Nanobody variants against a DUF3768 domain-containing protein

A tryptophan on a loop of the target, a bacterial DUF3768 domain-containing protein, was the most distinctive residue of the site. The site also took in strands bearing aromatic and charged side chains, further loop residues and parts of helices. All structures were computed, and whether a mutation strengthened, weakened or preserved binding was likewise predicted rather than measured.

Target sequence: MDAIMNDVKVQRIALLNDAFRKSGFGVVLTCGVQSVHDLQVLLKAVREFNSFDENNDPYGERDFGRINWFGDKVFWKIDYYNRSMDAWEDPLSPNCQRVLTVMLADEY

Starting nanobody (VHH) sequence: EVQLVESGGGLVQPGGSLRLSCAASGFIFFIYRMSWVRQAPGKGLEWVATIDHLLGKKYYVDSVKGRFTISRDNAKKSLYLQMNSLRAEDTAVYYCARHPSIAPPHDAEGGVKHRGQGTLVTVSS

This is the structural model for those sequences.
Amino acid sequence: MDAIMNDVKVQRIALLNDAFRKSGFGVVLTCGVQSVHDLQVLLKAVREFNSFDENNDPYGERDFGRINWFGDKVFWKIDYYNRSMDAWEDPLSPNCQRVLTVMLADEY
Amino acid sequence: EVQLVESGGGLVQPGGSLRLSCAASGFIFFIYRMSWVRQAPGKGLEWVATIDHLLGKKYYVDSVKGRFTISRDNAKKSLYLQMNSLRAEDTAVYYCARHPSIAPPHDAEGGVKHRGQGTLVTVSS
């Protein structure tokens, strides 16, 4: 790592991840999440999520979070795919298709 | 705390086979790509293989294609490397690593932060 250049790169990724999450587009819900209390309010909480620290975001890319939601442990995760959705893609590539998955811890 | 424990290494003759295992704990296994990297004596880390978590796509360094198979079992929180047709140049300490989302699948340094202590594979007559 060139520490300064890697930090700048990760900060750019984090900005794109925040913008993507806040947009509400590209969200996938697992079966369990569709039955939670007040699903639409949960999705708003995901869009507004800001509880990042070194324990849950050790690389600073703001791609994962945990929400305690009426007794359920909810996770959300952003993943980076090429346009064909069959392989990883560089999160800074204009061809990157982000997917945000919302899931229950107990489903997995 | 992230824990990764490799096993299955040993001494084997050229042409032989070994199966490496990695037990993961302390993190949500199924949302992460997982990798094997190796370090031959006196050399740097070499990336060996990566398996994607969502789509299951597998990536291999050219020197092991057709001989090694990476796999995972999300229910057992385990990663595996089946190594066939082993050669002397495969001699190394093999590490299981959690691969960061932002690193390309071929990146040997991507998993350095979250890897196990390794298991030694020696291929010798």
């Amino acid at each position: 790592m060139d520490a300064i250049m890697n930090d700048v790169k990760v900060q750019r990724i984090a900005l794109l991840n925040d913008a993507f999450r806040k947009s509400g587009f590209g969200v996938v819900l697992t079966c369990g999440v569709q039955s939670v209390h007040d699903l639409q309010v949960l999705l708003k909480a995901v869009r507004e999520f800001n509880s990042f620290d070194e324990n849950n975001d050790p690389y600073g890319e703001r791609d994962f979070g945990r929400i305690n939601w009426f007794g359920d442990k909810v996770f959300w995760k952003i993943d980076y795919y090429n346009r064909s959705m069959d392989a990883w893609e560089d999160p800074l590539s204009p061809n990157c298709q982000r997917v945000l998955t919302v899931m229950l811890a107990d489903e997995y | 705390e992230v824990q990764l424990v490799e096993s299955g290494g040993g001494l084997v003759q050229p042409g032989g086979s070994l199966r490496l295992s990695c037990a993961a704990s302390g993190f949500i296994f199924f949302i992460y790509r997982m990798s094997w990297v190796r370090q031959a004596p006196g050399k740097g880390l070499e990336w060996v293989a990566t398996i994607d978590h969502l789509l299951g796509k597998k990536y291999y360094v050219d020197s092991v294609k057709g001989r090694f198979t990476i796999s995972r079992d999300n229910a057992k929180k385990s990663l595996y490397l089946q190594m066939n047709s082993l050669r002397a140049e495969d001699t190394a300490v093999y590490y299981c690593a959690r691969h960061p989302s932002i690193a390309p699948p071929h990146d040997a340094e991507g998993g350095v932060k979250h890897r196990g202590q390794g298991t030694l594979v020696t291929v010798s007559s």

Residues are numbered sequentially along each chain, not by an antibody scheme. In the starting model, the nanobody's CDR3 lay against the tryptophan, W88, and reached target Y59 and E61. CDR1 covered target F64, F75 and M103, and CDR2 met target D79 and Y81. Each variant was made from and compared with the working design, the best one up to that point.

1. F30Y and Y59M were evaluated together, and this binder was predicted to bind about as strongly as the starting design. In CDR1, Y30 kept the phenylalanine's contacts with target M103 and Y108 and added a hydrogen bond to the backbone of target L104. In CDR2, methionine gave up the marginal contact of binder Y59 with target A87 and W88. Elsewhere, binder S101 lost its hydrogen bond to target D63. Gains and losses may have offset each other, and neither mutation was kept.

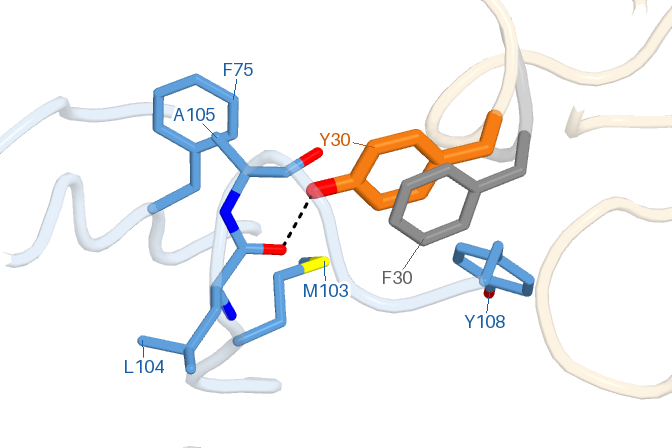
F30Y is shown with the old side chain in gray, the new one in orange and target residues, including M103, L104 and Y108, in blue. Throughout, dashed lines are the polar contacts of just the one model drawn; the text counts only contacts that most of the models share.

2. R33D with R98T seemed to hurt predicted binding severely. Binder R33 in CDR1 had rested against target W88, while R98 in CDR3 had only grazed target P58. The variant could not be placed reliably on the target, so neither its contacts nor the share of each mutation could be established. Both arginines stayed.

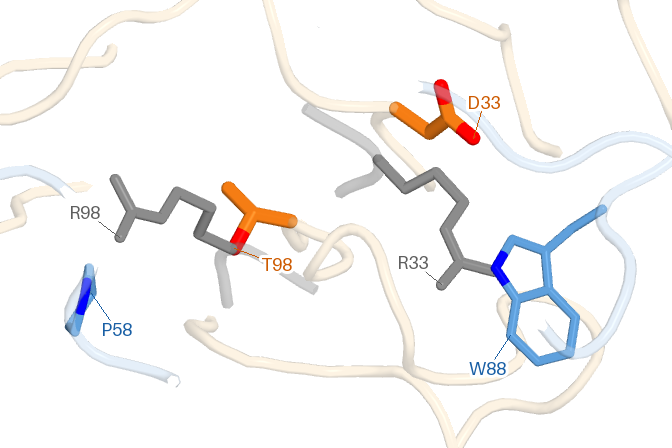
R33D and R98T are shown with target P58 and W88.

3. R33F with S101M was predicted to make the binder less potent at binding than the working design. F33 still lay against target W88. In CDR3, serine 101 had made hydrogen bonds to target D63 and K77 and touched Y80. Methionine exchanged these for contact with target D79, keeping the backbone hydrogen bond to W88. The lost polar contacts may have contributed, but the two mutations were not separated, and both were dropped.

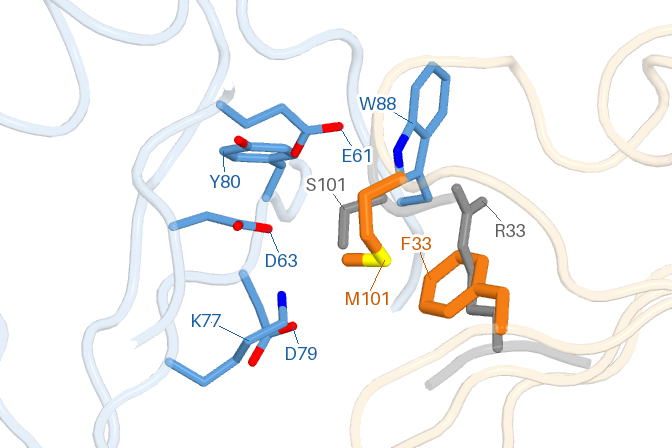
S101M and R33F are shown with target residues including D63, K77, D79 and W88.

4. The K113D mutant looked like a wash in the predictions. This CDR3 lysine had leaned on target Y59, and aspartate formed a hydrogen bond to the same tyrosine. The position thus appeared to tolerate either charge, and the working design was unchanged.

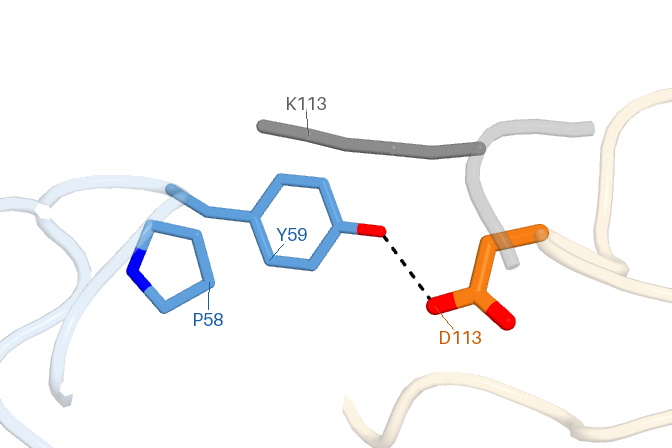
K113D is shown with target P58 and Y59.

5. P100R and K113D were made together, and the computed outcome was an improvement. Like the proline before it, R100 in CDR3 lay against target Y59, but it also formed a salt bridge with target E61. Binder D113 stayed in contact with target Y59, while binder R33 lost contact with W88. Because K113D alone had been neutral, the gain probably came from the arginine, whose long, positively charged side chain suits a tyrosine next to an acidic residue. Both mutations were carried forward.

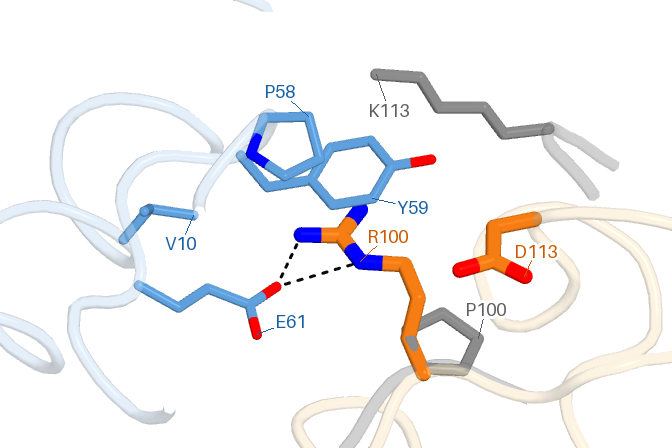
P100R and K113D are shown with target V10, P58, Y59 and E61.

6. Against the working design, the A103Y variant was predicted to be the stronger binder. The CDR3 alanine had only brushed target W88, and tyrosine made similarly light contact with W88 and target K9. An aromatic ring can pair favorably with tryptophan or lysine, but these contacts were too faint to explain the gain. A103Y joined the working design.

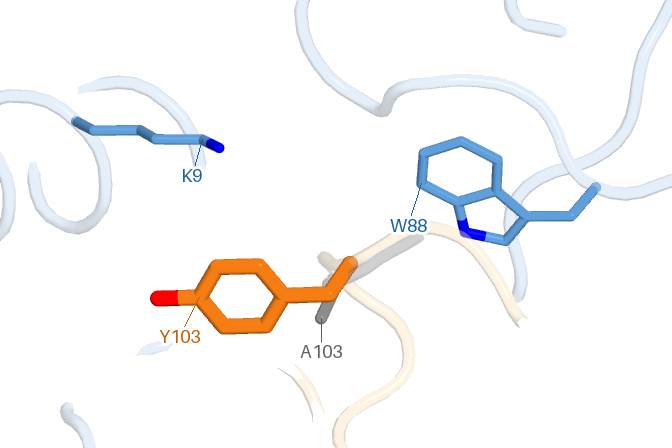
A103Y is shown with target K9 and W88.

7. Y103L was evaluated, and this binder was expected to bind far more weakly than the working design. Leucine skimmed target K9 and W88 much as tyrosine had, so the contacts again gave no explanation. Tyrosine's advantage over both alanine and leucine suggested that its ring or hydroxyl mattered, and it was retained.

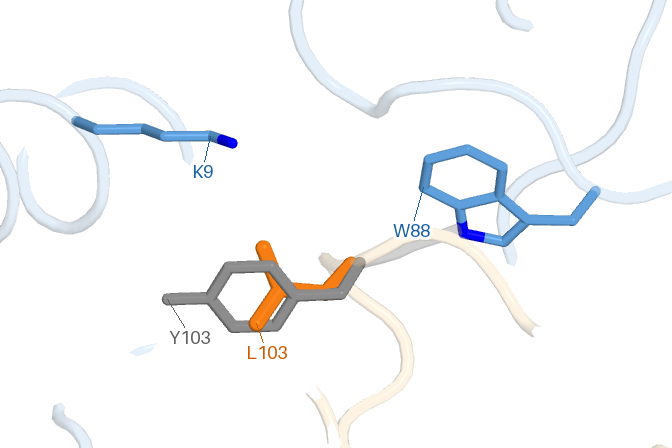
Y103L is shown with target K9 and W88.

8. I102H appeared to hurt modelled binding greatly. This CDR3 isoleucine had nestled among target I13, E61, Y80 and P91. Histidine kept those neighbors and added a hydrogen bond to E61. That bond may have been poor compensation for placing a polar ring in largely hydrophobic surroundings, and the mutation was dropped.

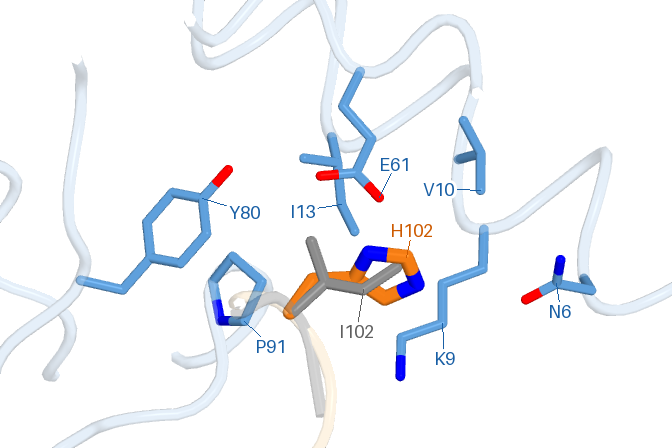
I102H is shown with target residues including I13, E61, Y80 and P91.

9. D52R was predicted to leave the binder much less potent at binding the target. The CDR2 aspartate had made only slight contact with target Y81. Arginine formed a salt bridge with target E61 and lay against W88, but with the nanobody in a different pose. The longer, oppositely charged side chain may not have fitted the original arrangement, and binder D52 was kept.

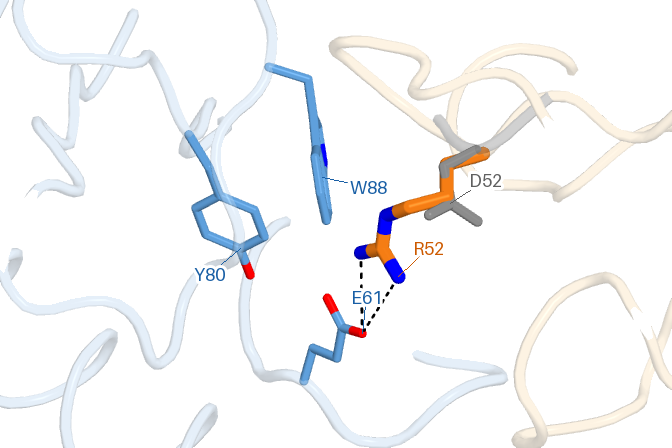
D52R is shown with target E61, Y80 and W88, with the old binder laid onto the new pose.

10. The I102Y mutant looked like a large step backward in the predictions. Tyrosine still met target I13 and P91 but lost the isoleucine's contacts with target E61 and Y80. Together with the histidine result, this suggested that the spot suited a compact aliphatic side chain better than a ring bearing polar atoms. Binder I102 remained.

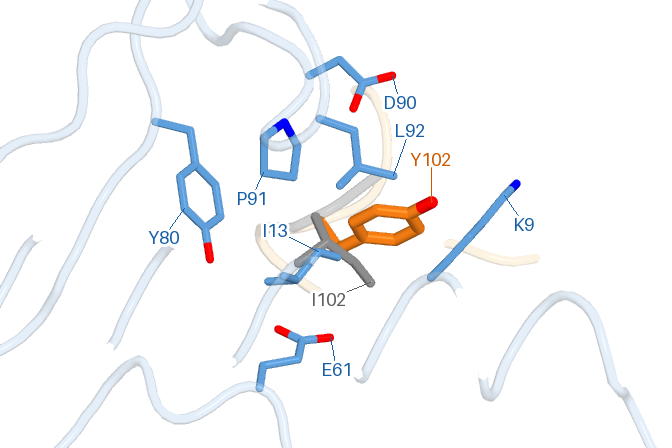
I102Y is shown with target residues including I13, E61, Y80 and P91.

11. H53K and S101F were introduced together, and the computed outcome was a steep decline. In CDR2, H53 had touched target K77 and D79 and made a hydrogen bond to D79. Lysine lost that bond and only grazed the like-charged K77. Binder F101 preserved the serine's contact with target Y80 and its backbone hydrogen bond to W88, but the pose shifted and binder I102 parted from Y80. The lost bond, the added bulk or both could have been responsible, and neither mutation was kept.

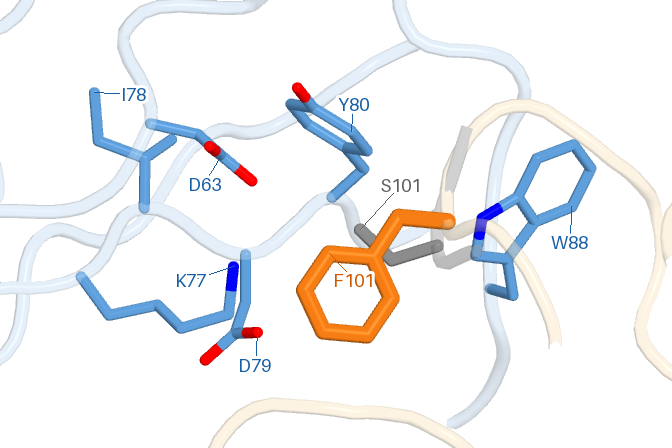
S101F is shown with target residues including K77, D79, Y80 and W88.

12. Compared with the working design, the Y59I variant was predicted to be about as good a binder. Binder Y59 had rested on target A87 and made a hydrogen bond to the backbone of W88, whereas isoleucine made no lasting contact. The tyrosine's interactions were either dispensable or offset by new ones, of binder F30 with target M103 and binder L54 with target Y81. The mutation was not adopted.

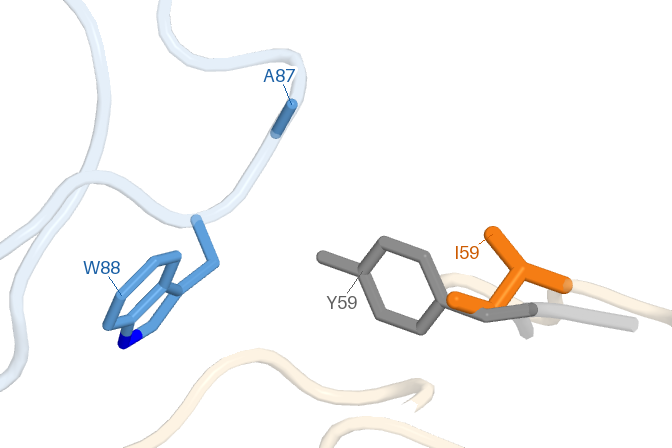
Binder mutation Y59I is shown with target A87 and W88.

13. Y59R with D113T seemed to weaken predicted binding sharply. Neither new side chain engaged the target consistently. Binder position 59 lost its contacts with target A87 and W88, and position 113 lost both its hydrogen bond and its packing against target Y59. Since Y59I had shed the former contacts without penalty, the cause may have been the new positive charge or the loss at position 113. Both mutations were dropped.

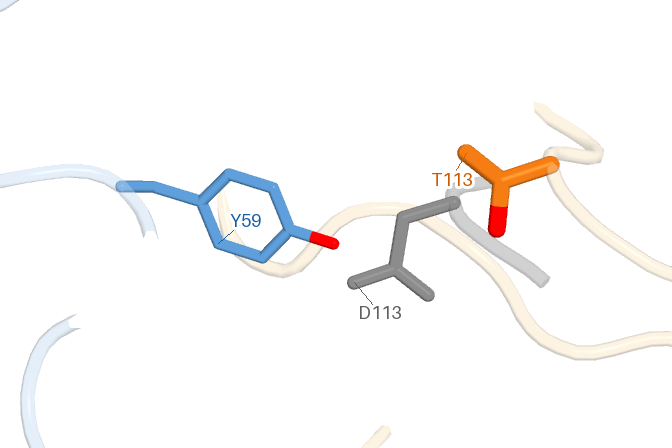
D113T is shown with target Y59.

14. S101E was expected to leave the binder about equally potent at binding. Glutamate kept the contact with target Y80 and the backbone hydrogen bond to W88. It gained a salt bridge with target K77 but also came close to the acidic target residues D63 and D79. Attraction and repulsion plausibly cancelled in this mixed-charge patch, and the serine was retained.

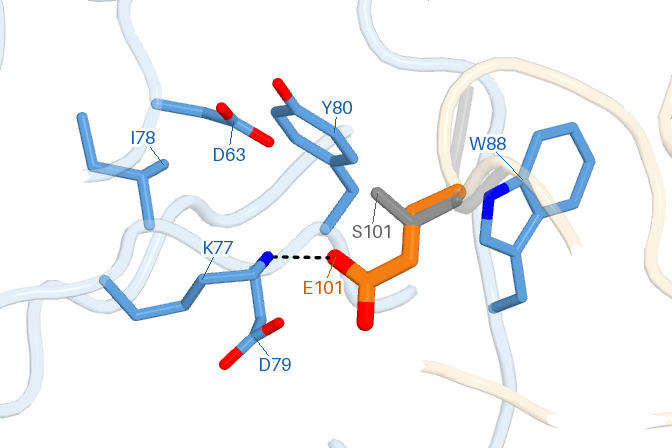
S101E is shown with target residues including D63, K77, D79 and W88.

15. In the predictions, the R100F mutant looked like a major setback. Arginine had lain along target Y59 and paired with target E61, and phenylalanine has no charge with which to form that salt bridge. No dependable placement emerged for the variant, so its contacts were unknown. The result was consistent with an important role for the charge pair, and binder R100 stayed.

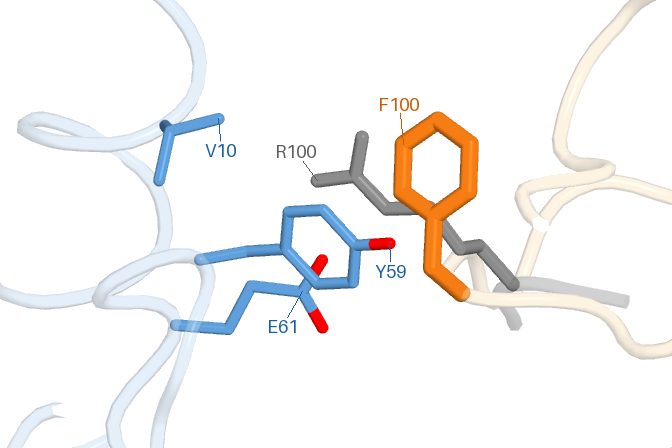
R100F is shown with target V10, Y59 and E61, with the variant laid onto the earlier design's pose.

16. K57I was made in CDR2, and the computed outcome was an improvement. Lysine had formed a hydrogen bond to the backbone of target D86. Isoleucine instead settled against target Y81, D86 and A87, while binder L54 gained contact with Y81 and binder F30 with target M103. Nonpolar coverage around the Y81 ring was probably worth more than the lysine's hydrogen bond. K57I was carried forward.

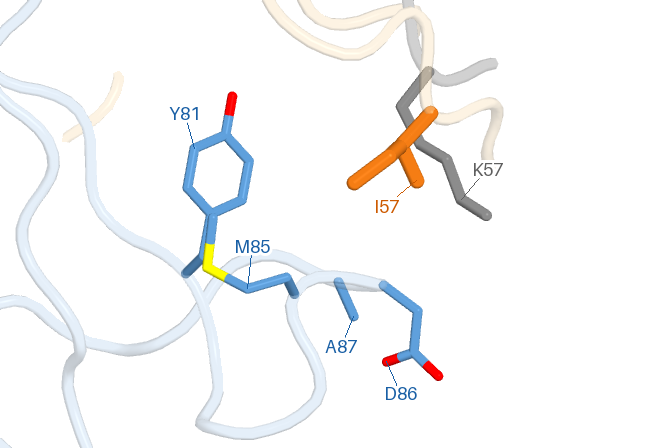
K57I is shown with target Y81, M85, D86 and A87.

17. Relative to the working design, the I57R variant was predicted to be the weaker binder. Arginine made a hydrogen bond to the backbone of target M85 and still touched D86, but it left Y81 and A87. Binder D52 and L54 also lost their contacts with target Y81. As with lysine, a long cationic side chain reaching for the backbone seemed less useful than packing against the ring, and isoleucine was kept.

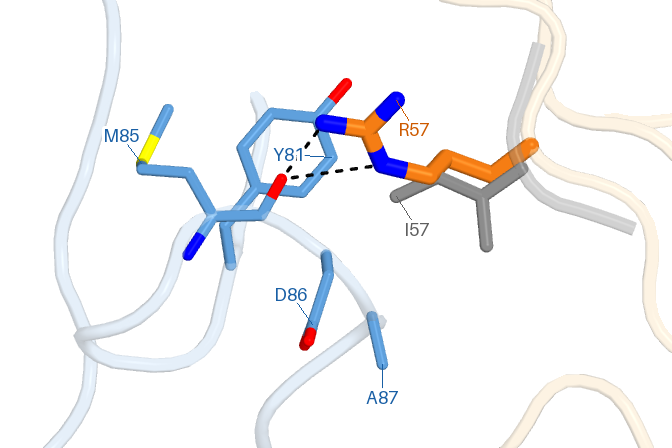
I57R is shown with target Y81, M85, D86 and A87.

18. L54Y was evaluated, and this binder was modelled to bind about as strongly as the working design. The CDR2 leucine had contacted target Y81 and T101. Tyrosine kept Y81 and traded T101 for target V28 and V99. This surface apparently accommodated either side chain, and the working design was left as it was.

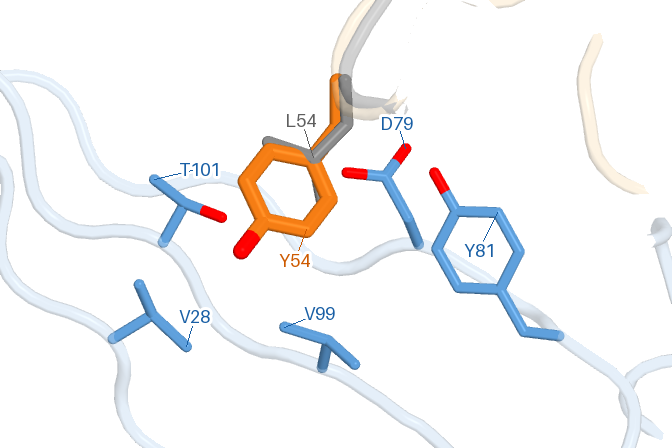
L54Y is shown with target V28, D79, Y81, V99 and T101.

The best design overall was variant 16, which carried K57I, P100R, A103Y and K113D. It was predicted to bind far better than the starting nanobody, and its interface was modelled with confidence.

Final sequence: EVQLVESGGGLVQPGGSLRLSCAASGFIFFIYRMSWVRQAPGKGLEWVATIDHLLGIKYYVDSVKGRFTISRDNAKKSLYLQMNSLRAEDTAVYYCARHRSIYPPHDAEGGVDHRGQGTLVTVSS

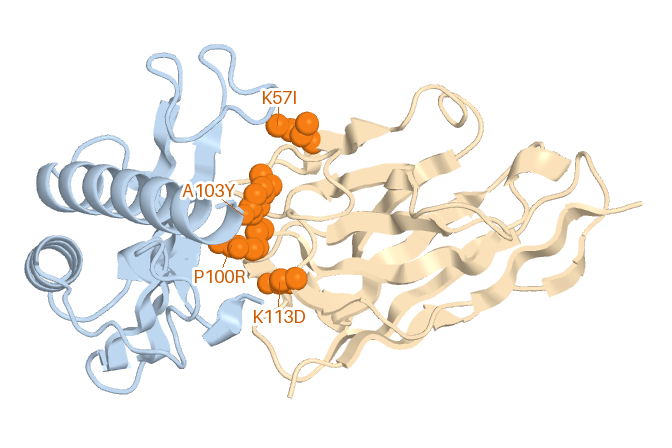
The whole final complex is shown with the target in pale blue, the binder in pale orange and the side chains that differ from the start as orange spheres.

In CDR3, the predictions favored arginine at position 100 to engage target Y59 and E61, and isoleucine at 102 among target I13, Y80 and P91. They also favored tyrosine at 103, although its contacts did not show why. Binder position 101 accepted serine or glutamate while its backbone bonded to target W88, against which binder P104 and P105 also rested. Position 113 met target Y59 as either lysine or aspartate, though only aspartate was examined in that role alongside R100.

In CDR2, the predictions favored a branched hydrophobic residue at 57 against target Y81 and A87, with binder D52 and H53 left to form hydrogen bonds to target Y81 and D79, respectively. Binder positions 54 and 59 were more permissive, accepting tyrosine and isoleucine, respectively. In CDR1, the nonpolar I28, F30 and I31 covered target F64, F75, M103 and Y108.

The predictions argued against phenylalanine at binder position 100, histidine or tyrosine at 102, leucine at 103, arginine at 52 and long cationic side chains at 57. They also disfavored R33D with R98T, R33F with S101M, H53K with S101F, and Y59R with D113T, each assessed only as a pair. On this target, an added hydrogen bond or salt bridge was not enough in itself, and the predictions favored designs that also preserved the pose and the surrounding hydrophobic packing.